A tyrosine on a surface loop of the macro domain-containing protein SCO6450 marks the site addressed here, with a valine on one side of it in the sequence and an arginine on the other. A helical minibinder of 74 residues is varied against this loop-rich surface, and each variant is compared with the best so far, called the working design. Nothing here is measured: the structures and the effects on binding all come from structure prediction.

Target sequence: MTGITLVQGDITRQSADAIVNAANSSLLGGGGVDGAIHRRGGPAILAECRRLRAGHLGKGLPTGRAVATTAGDLDARWVIHTVGPVWSATEDRSGLLASCYRESLRTADELGARTVAFPAISTGVYRWPMDDAARIAVETVATTKTSVTEIRFVLFDARAYEAFAARLG

Starting binder sequence: ERITRAEYERQAARLHEELIEKLDRAAVERFARENLPDPERFREFMRAYDAGDRDQKLNDVASLIDAVLTARLR

A model of the two together, with the target as the first chain:
């Protein structure tokens, strides 16, 4: 049975088999969680991302997809990069956001990861409303079949933590 | 030059409306040129943008907005 746990804190300081990165399509780094992961994880992560961009991900990582790299200096075996959708009031992209969680868990299963730490995906500059992002995240992980034994949501601040906590019940 | 978190939110909303809702390449290119003074980083961004589908383009622009405004918070 997969346990779902909730932590307020810095995802780059977590100990887990896999740490999920809210990445951008280019895989070349950015702000927020992505920037923090690259800074603390060191250059090996970006080097592997560049190799992926030179190979089969030459057009970038599609929205809703996931790919693994080394975790570098993070206290993890892997970083799983996933690309969340930008929120739209006029187009329902919820399926793409759910896909981030499903594809990250599928990738974790392929790697043999038993513990996975997730940030809130799409809630920063991508403007997804926090309550709805939490709903999608919790519903998706609760209904996804996986061999992962702990799914940990690591939320940066109290607003995010409370939104996810409300959905866990 | 430095901005508060409240100003970050206001500017992010405005830039989202100007750049992401329309996804006008000329506007995106101008924004990138103004905020990525290193020519290598500018070319790298535009290559990734041009290669991506619509959702990837939205993602790349949103990520650039975040990086630019986060730098101003300090």
């Amino acid at each position: 049975m997969t346990g779902i746990t909730l932590v307020q804190g810095d995802i780059t300081r977590q100990s887990a088999d896999a740490i999920v990165n809210a990445a951008n399509s280019s895989l070349l780094g950015g702000g927020g969680v992505d920037g923090a992961i690259h800074r603390r994880g060191g250059p090996a992560i970006l080097a592997e991302c560049r190799r992926l961009r030179a190979g089969h991900l030459g057009k970038g990582l599609p929205t809703g997809r996931a790919v693994a790299t080394t975790a570098g200096d993070l206290d993890a075996r892997w970083v799983i990069h996933t690309v969340g959708p930008v929120w739209s009031a006029t187009e329902d992209r919820s399926g793409l956001l759910a896909s981030c969680y499903r594809e990250s868990l599928r990738t974790a299963d392929e790697l043999g990861a038993r513990t996975v730490a997730f940030p809130a995906i799409s809630t920063g500059v991508y403007r997804w409303p926090m309550d709805d992002a939490a709903r999608i995240a919790v519903e998706t992980v609760a209904t996804t079949k996986t061999s992962v034994t702990e799914i940990r949501f690591v939320l940066f601040d109290a607003r995010a933590y409370e939104a996810f906590a409300a959905r866990l019940g | 030059e430095r901005i508060t978190r409240a100003e970050y939110e206001r500017q992010a909303a405005r830039l989202h409306e100007e750049l992401i809702e329309k996804l006008d390449r000329a506007a995106v290119e101008r924004f990138a040129r103004e905020n990525l003074p290193d020519p290598e980083r500018f070319r790298e961004f535009m290559r990734a943008y041009d290669a991506g589908d619509r959702d990837q383009k939205l993602n790349d622009v949103a990520s650039l907005i975040d990086a630019v405004l986060t730098a101003r918070l300090r």

The binder's fourth helix makes most of the initial contacts, including those with that tyrosine, target Tyr126.

Round 1 tests A13E in the first helix, where binder Ala13 only grazes target Arg127. Predicted binding is essentially unchanged. The glutamate also stays at the fringe of Arg127 and forms no salt bridge, so the opposite charges are probably too loosely associated to matter. Ala13 stays.

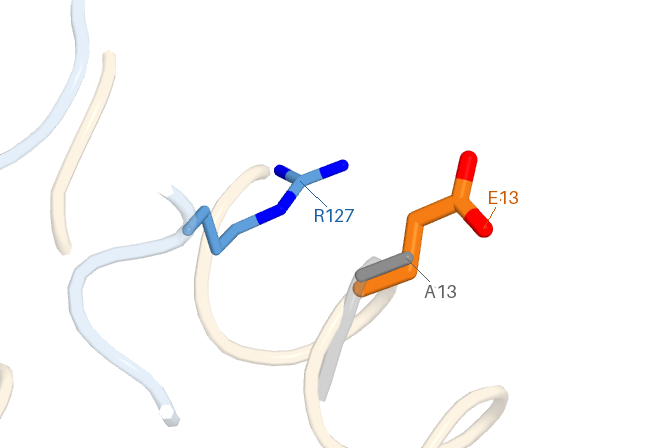
A13E beside target Arg127, with the old side chain in gray, the new one in orange and the target in blue. In every panel, a dashed line is a polar contact in that particular model; the text follows the consensus of the predictions, so the two can differ.

Round 2 makes R54Q in the fourth helix. Binder Arg54 forms a salt bridge with target Glu91 but also lies near the positive charge of target Arg93. Predicted affinity holds about level, and the mutation is not kept. Gln54 has no stable target contact; losing an attraction and a repulsion together may roughly cancel.

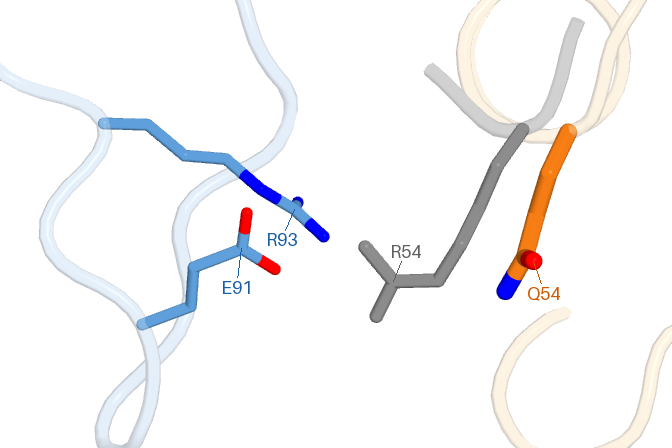
R54Q with target Glu91 and Arg93.

In round 3, D55A replaces the neighboring binder aspartate, which is salt-bridged to target Arg93. The modelled interaction is about as strong as before. Ala55 merely brushes target Thr63, suggesting that the bridge brings little net benefit, as is common for charge pairs that compete with water. The working design stays the same.

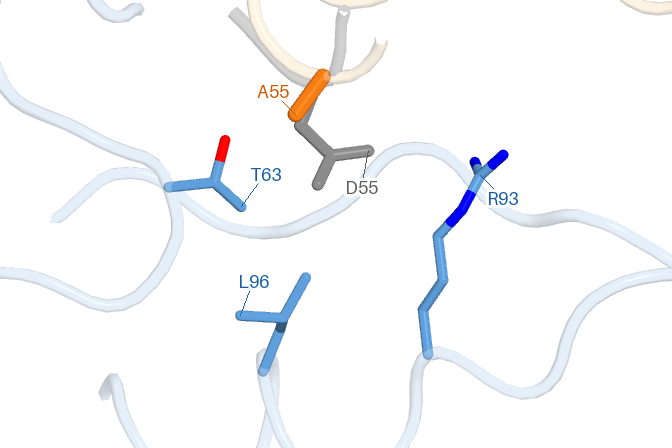
D55A with target Thr63, Arg93 and Leu96.

Round 4 exchanges the same partner of target Arg93 for an aromatic residue, D55F. Predicted affinity rises sharply. Phe55 lies against target Thr63, Arg93 and Leu96, and its ring probably covers nonpolar surface that aspartate and alanine cannot. Elsewhere, binder Glu9 gains a salt bridge to target Arg127, while binder Glu44 leaves target Leu28 and Arg50. D55F enters the working design.

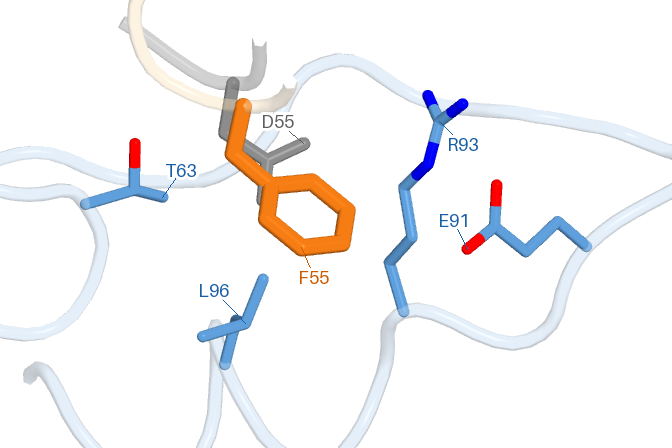
D55F among target Thr63, Glu91, Arg93 and Leu96.

Round 5, F55D+D66S, removes that ring from target Thr63, Arg93 and Leu96 and alters binder Asp66, which rests on target Val125 farther along the fourth helix. Predicted binding is greatly reduced. Asp55 recovers its bridge to Arg93 but sits near the like charge of target Glu91, and Ser66 still meets Val125. Loss of the ring is a plausible cause, although the serine's share is not isolated. Neither mutation is kept.

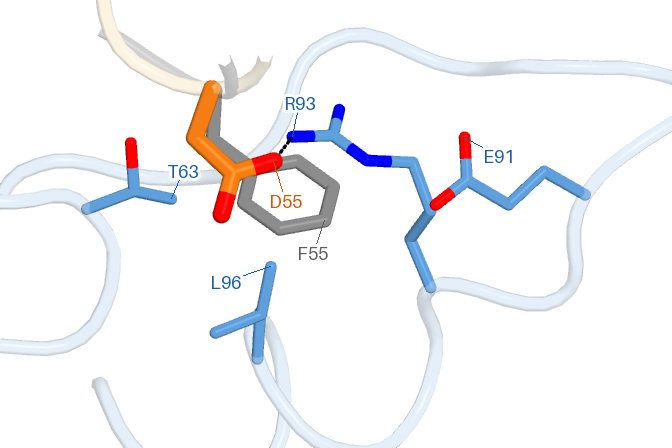
F55D with target Thr63, Glu91, Arg93 and Leu96.

Round 6 combines A12E+Q56S. Binder Ala12, in the first helix, scarcely reaches target Arg127; binder Gln56 hydrogen-bonds to target Ser25 and the backbone of target Lys59 and lies against target Pro62. The modelled interaction gets weaker, and the pair is dropped. Glu12 bridges to Arg127 and contacts target Val125, but binder Glu9 loses its own bridge, and Ser56 keeps only the Ser25 bond. The variant may trade one charge pair for another while giving up glutamine's reach.

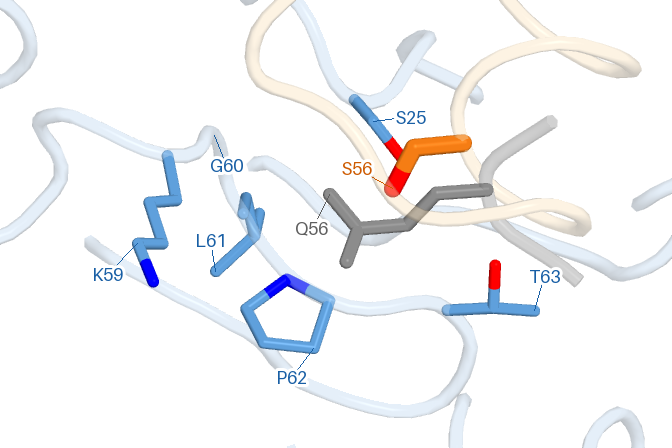
Q56S near target Ser25, Lys59 and Pro62.

Round 7 introduces A13L+D66G, changing the binder alanine at the edge of target Arg127 and the aspartate on target Val125. Predicted affinity falls. Leu13 now leans on Arg127, Gly66 only skims target Gly31 and Val125, and binder Phe55 loses target Thr63. This comparison alone cannot divide the effect between the mutations, and both are set aside.

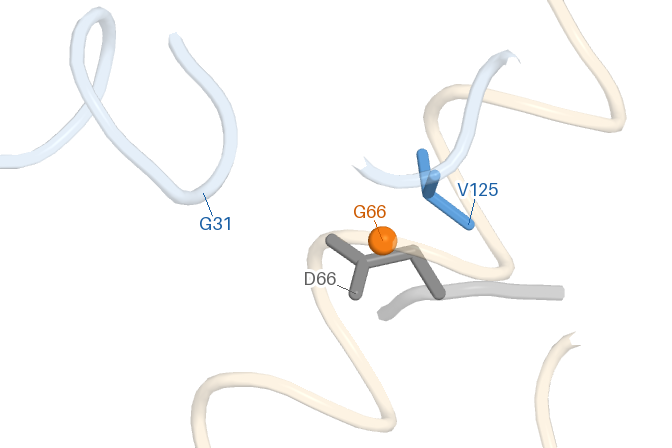
D66G beside target Gly31 and Val125.

Round 8 changes only the binder aspartate on target Val125, with D66T. The modelled interaction becomes much weaker, so Asp66 stays. Thr66 contacts target Gly31 as well as Val125, but binder Phe55 and Asn59 both lose target Thr63, and Asn59 picks up target Asn24, Ser25 and Val83. Threonine branches close to the backbone and may shift how the helix sits.

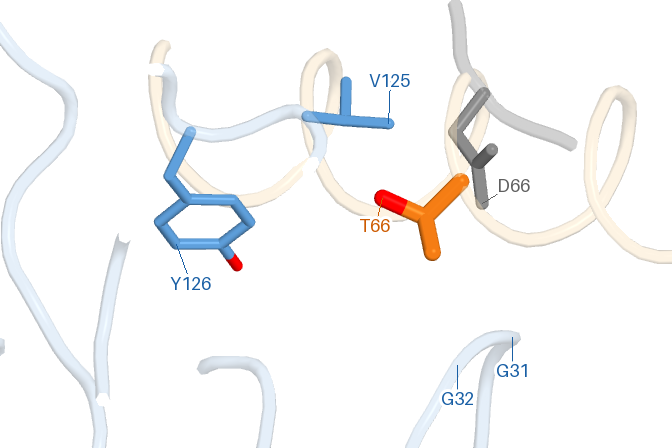
D66T with target Gly31, Gly32, Val125 and Tyr126.

In round 9, D66G alone removes the side chain resting on target Val125. Predicted binding shows no appreciable change, and the mutation is not adopted. Gly66 hardly contacts Val125, while the other contacts hold. The aspartate therefore seems dispensable, which points to Leu13, at least alongside glycine, as the liability in round 7.

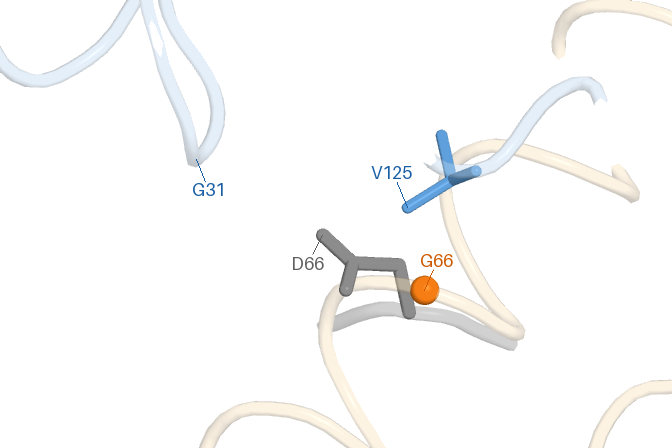
D66G with target Gly31 and Val125.

Round 10 tests L58M, where binder Leu58 in the fourth helix sits against target Val86. Predicted affinity drops steeply. Met58 still meets Val86, but binder Phe55 loses target Thr63 and Leu96. The longer, more flexible side chain may unsettle the nearby ring despite being similarly hydrophobic. Leucine is retained.

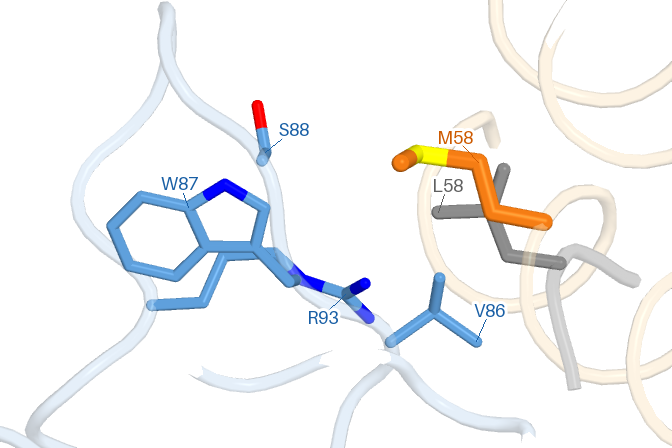
L58M with target Val86, Trp87, Ser88 and Arg93.

Round 11 lengthens binder Asn59 by one methylene, with N59Q. On the target, this asparagine hydrogen-bonds to Thr63, Tyr126 and the Gly84 backbone, and also lies against the tyrosine. The result is a large reduction in predicted binding. Gln59 keeps the Thr63 and Gly84 bonds but leaves Tyr126 for target Pro85 and Val86, while binder Leu58 loses Val86. The amide seems to reach too far, and Asn59 stays.

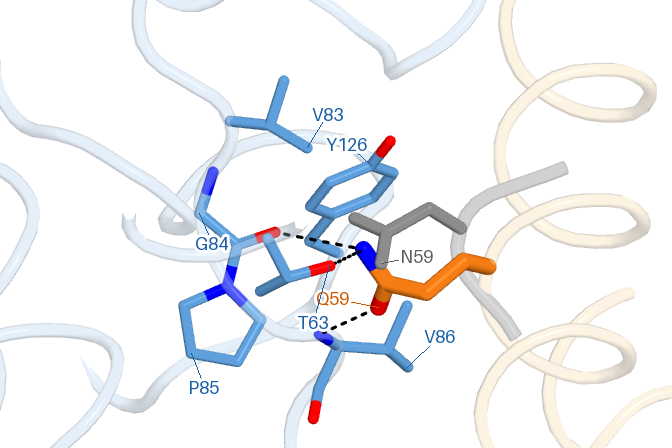
N59Q among target Thr63, Gly84, Pro85, Val86 and Tyr126.

Round 12, N59Y, puts an aromatic ring in place of the same link to target Thr63, Gly84 and Tyr126. The modelled interaction is far weaker, and the variant is discarded. The prediction gives no reliable placement from which to read new contacts. Tyrosine is plausibly too bulky for the space between these loops.

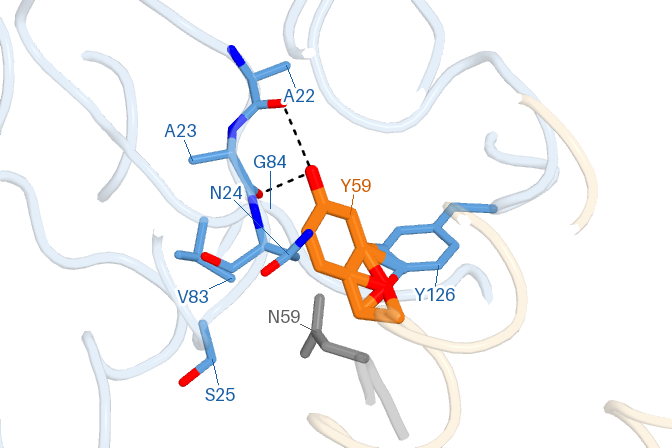
N59Y with target Asn24, Ser25, Val83, Gly84 and Tyr126.

Round 13 applies Q56H to the binder glutamine that spans target Ser25, Lys59 and Pro62. Predicted affinity falls markedly. His56 retains only the bond to the Lys59 backbone, and binder Phe55 loses target Thr63. A rigid ring, like the short serine before it, appears unable to reach all three partners, so glutamine remains.

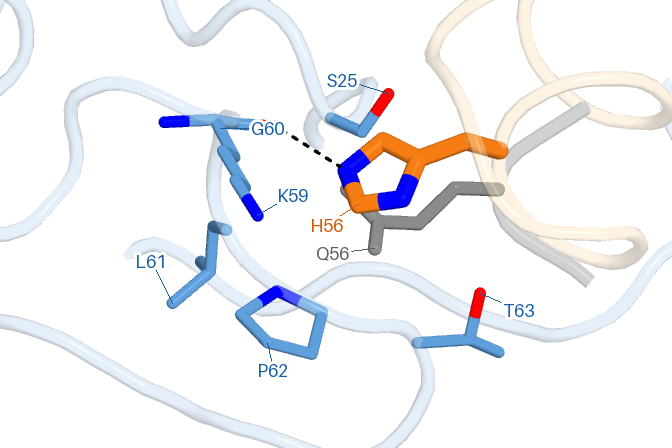
Q56H near target Ser25, Lys59 and Pro62.

Round 14 makes D60N at a fourth-helix aspartate in marginal contact with target Ser25. Predicted binding is improved. Asn60 has no persistent target contact, although binder Gln56 now also nestles against Ser25. The contacts do not fully explain the gain; a neutral amide may be easier than a charge to accommodate at the interface edge. D60N joins D55F in the working design.

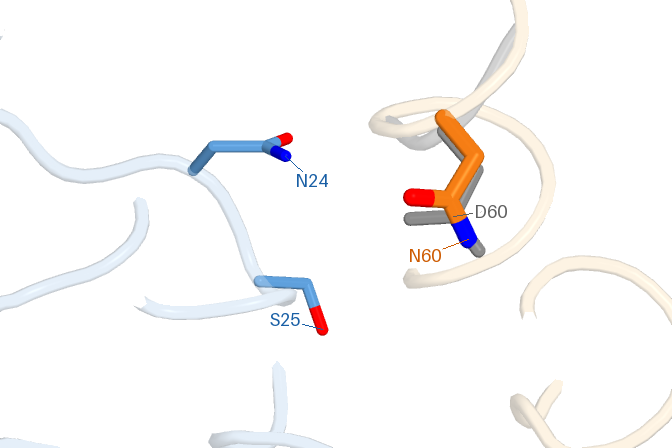
D60N beside target Asn24 and Ser25.

Round 15 tests F55V, replacing the binder ring that covers target Thr63, Arg93 and Leu96. The modelled interaction weakens greatly. Val55 reaches only Thr63, and binder Gln56 loses its bond to the target Lys59 backbone. Hydrophobic character without sufficient size seems inadequate here, and Phe55 is kept.

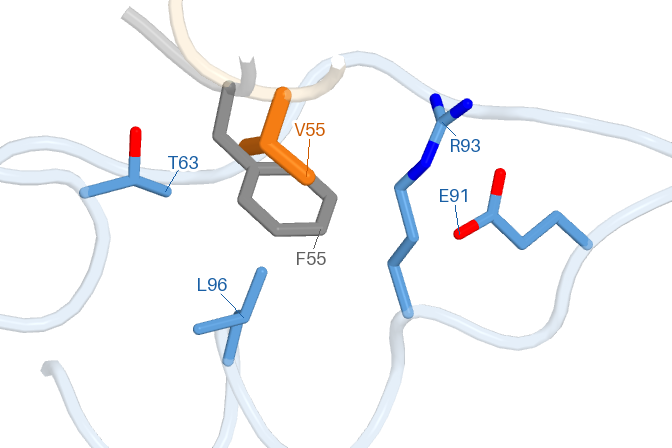
F55V with target Thr63, Glu91, Arg93 and Leu96.

In round 16, A62E enlarges a fourth-helix alanine that lies against target Tyr126. Predicted binding is strongly reduced, and alanine stays. Glu62 touches target Val86, Val125 and Tyr126, while binder Asn59 loses its bonds to target Thr63 and Gly84. Forcing a larger, charged group among mostly nonpolar side chains probably costs hydration and displaces the asparagine.

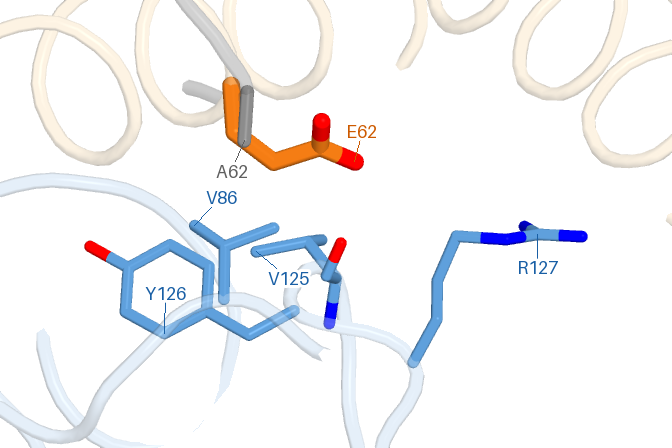
A62E among target Val86, Val125, Tyr126 and Arg127.

Round 17 pairs I20V+S63N. Binder Ile20, in the first helix, contacts target Val86, and binder Ser63, in the fourth, now only skirts target Asn24, Val125 and Tyr126. Predicted affinity rises. Val20 largely withdraws from Val86, whereas Asn63 hydrogen-bonds to Tyr126 and lies against it. That contact may contribute, but neither mutation is tested alone, so the gain belongs to the pair. Both are carried forward.

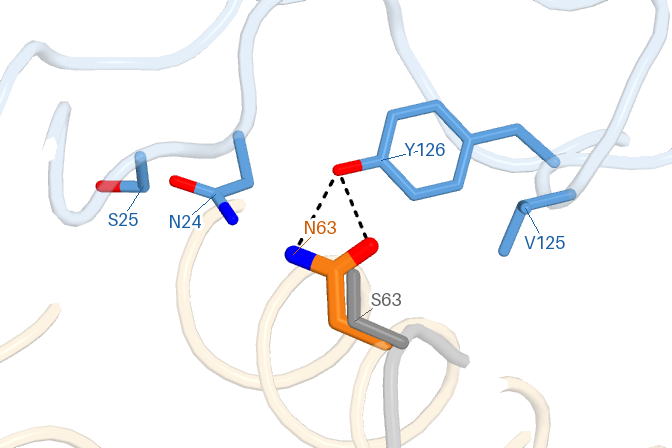
S63N with target Asn24, Ser25, Val125 and Tyr126.

Round 18 shortens the binder leucine on target Val86, with L58V. A large fall in predicted affinity follows, and Leu58 is retained. Val58 still touches Val86, so the contacts offer no clear explanation. Valine's shorter reach and lower helix propensity are possible causes.

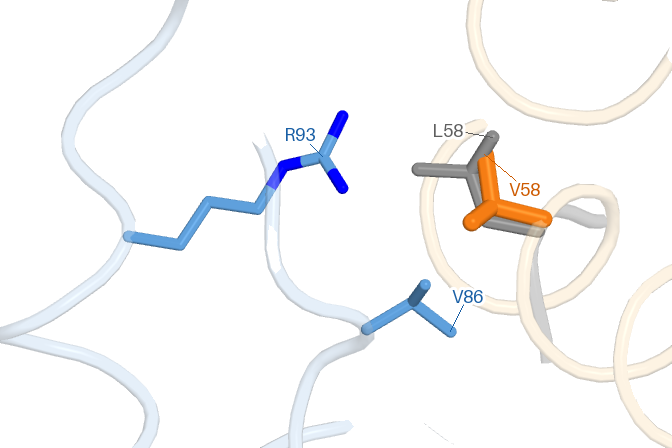
L58V beside target Val86 and Arg93.

The best design of the series carries I20V+D55F+D60N+S63N. Its predicted binding is greatly improved over the start, and its interface is modelled with confidence.

Final binder sequence: ERITRAEYERQAARLHEELVEKLDRAAVERFARENLPDPERFREFMRAYDAGDRFQKLNNVANLIDAVLTARLR

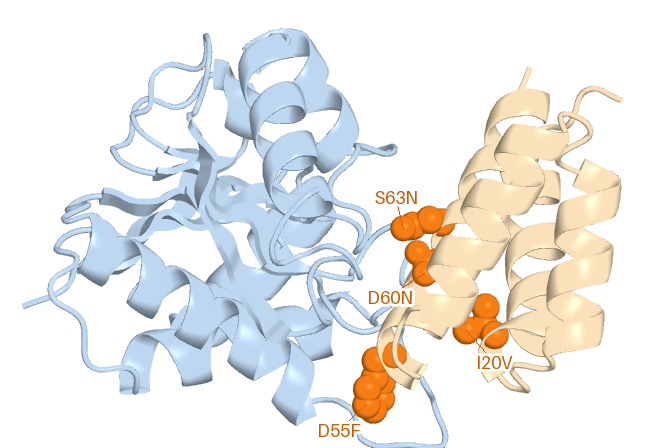
The whole final complex, with the target in pale blue, the binder in pale orange and the side chains that differ from the start as orange spheres.

For this target, the predictions favor a helix that interleaves closely fitted nonpolar groups with neutral amides. The nonpolar set is a large aromatic at binder position 55 over target Thr63, Arg93 and Leu96, leucine at 58 on target Val86, and a small alanine at 62 against target Tyr126. The amides are glutamine at 56, spanning target Ser25, Lys59 and Pro62, and asparagine at 59, linking target Thr63, Gly84 and Tyr126. Asparagine is also preferred to aspartate at binder position 60, and is favored at 63 in combination with valine at 20.

Charged binder residues appear less important, since Arg54 can become glutamine, or Asp66 glycine, at little predicted cost. The predictions disfavor smaller side chains at binder position 55, histidine at 56, methionine or valine at 58, larger residues at 59, glutamate at 62 and threonine at 66. In these models, an added contact tends not to pay when it disturbs the seating of binder Phe55 or Asn59.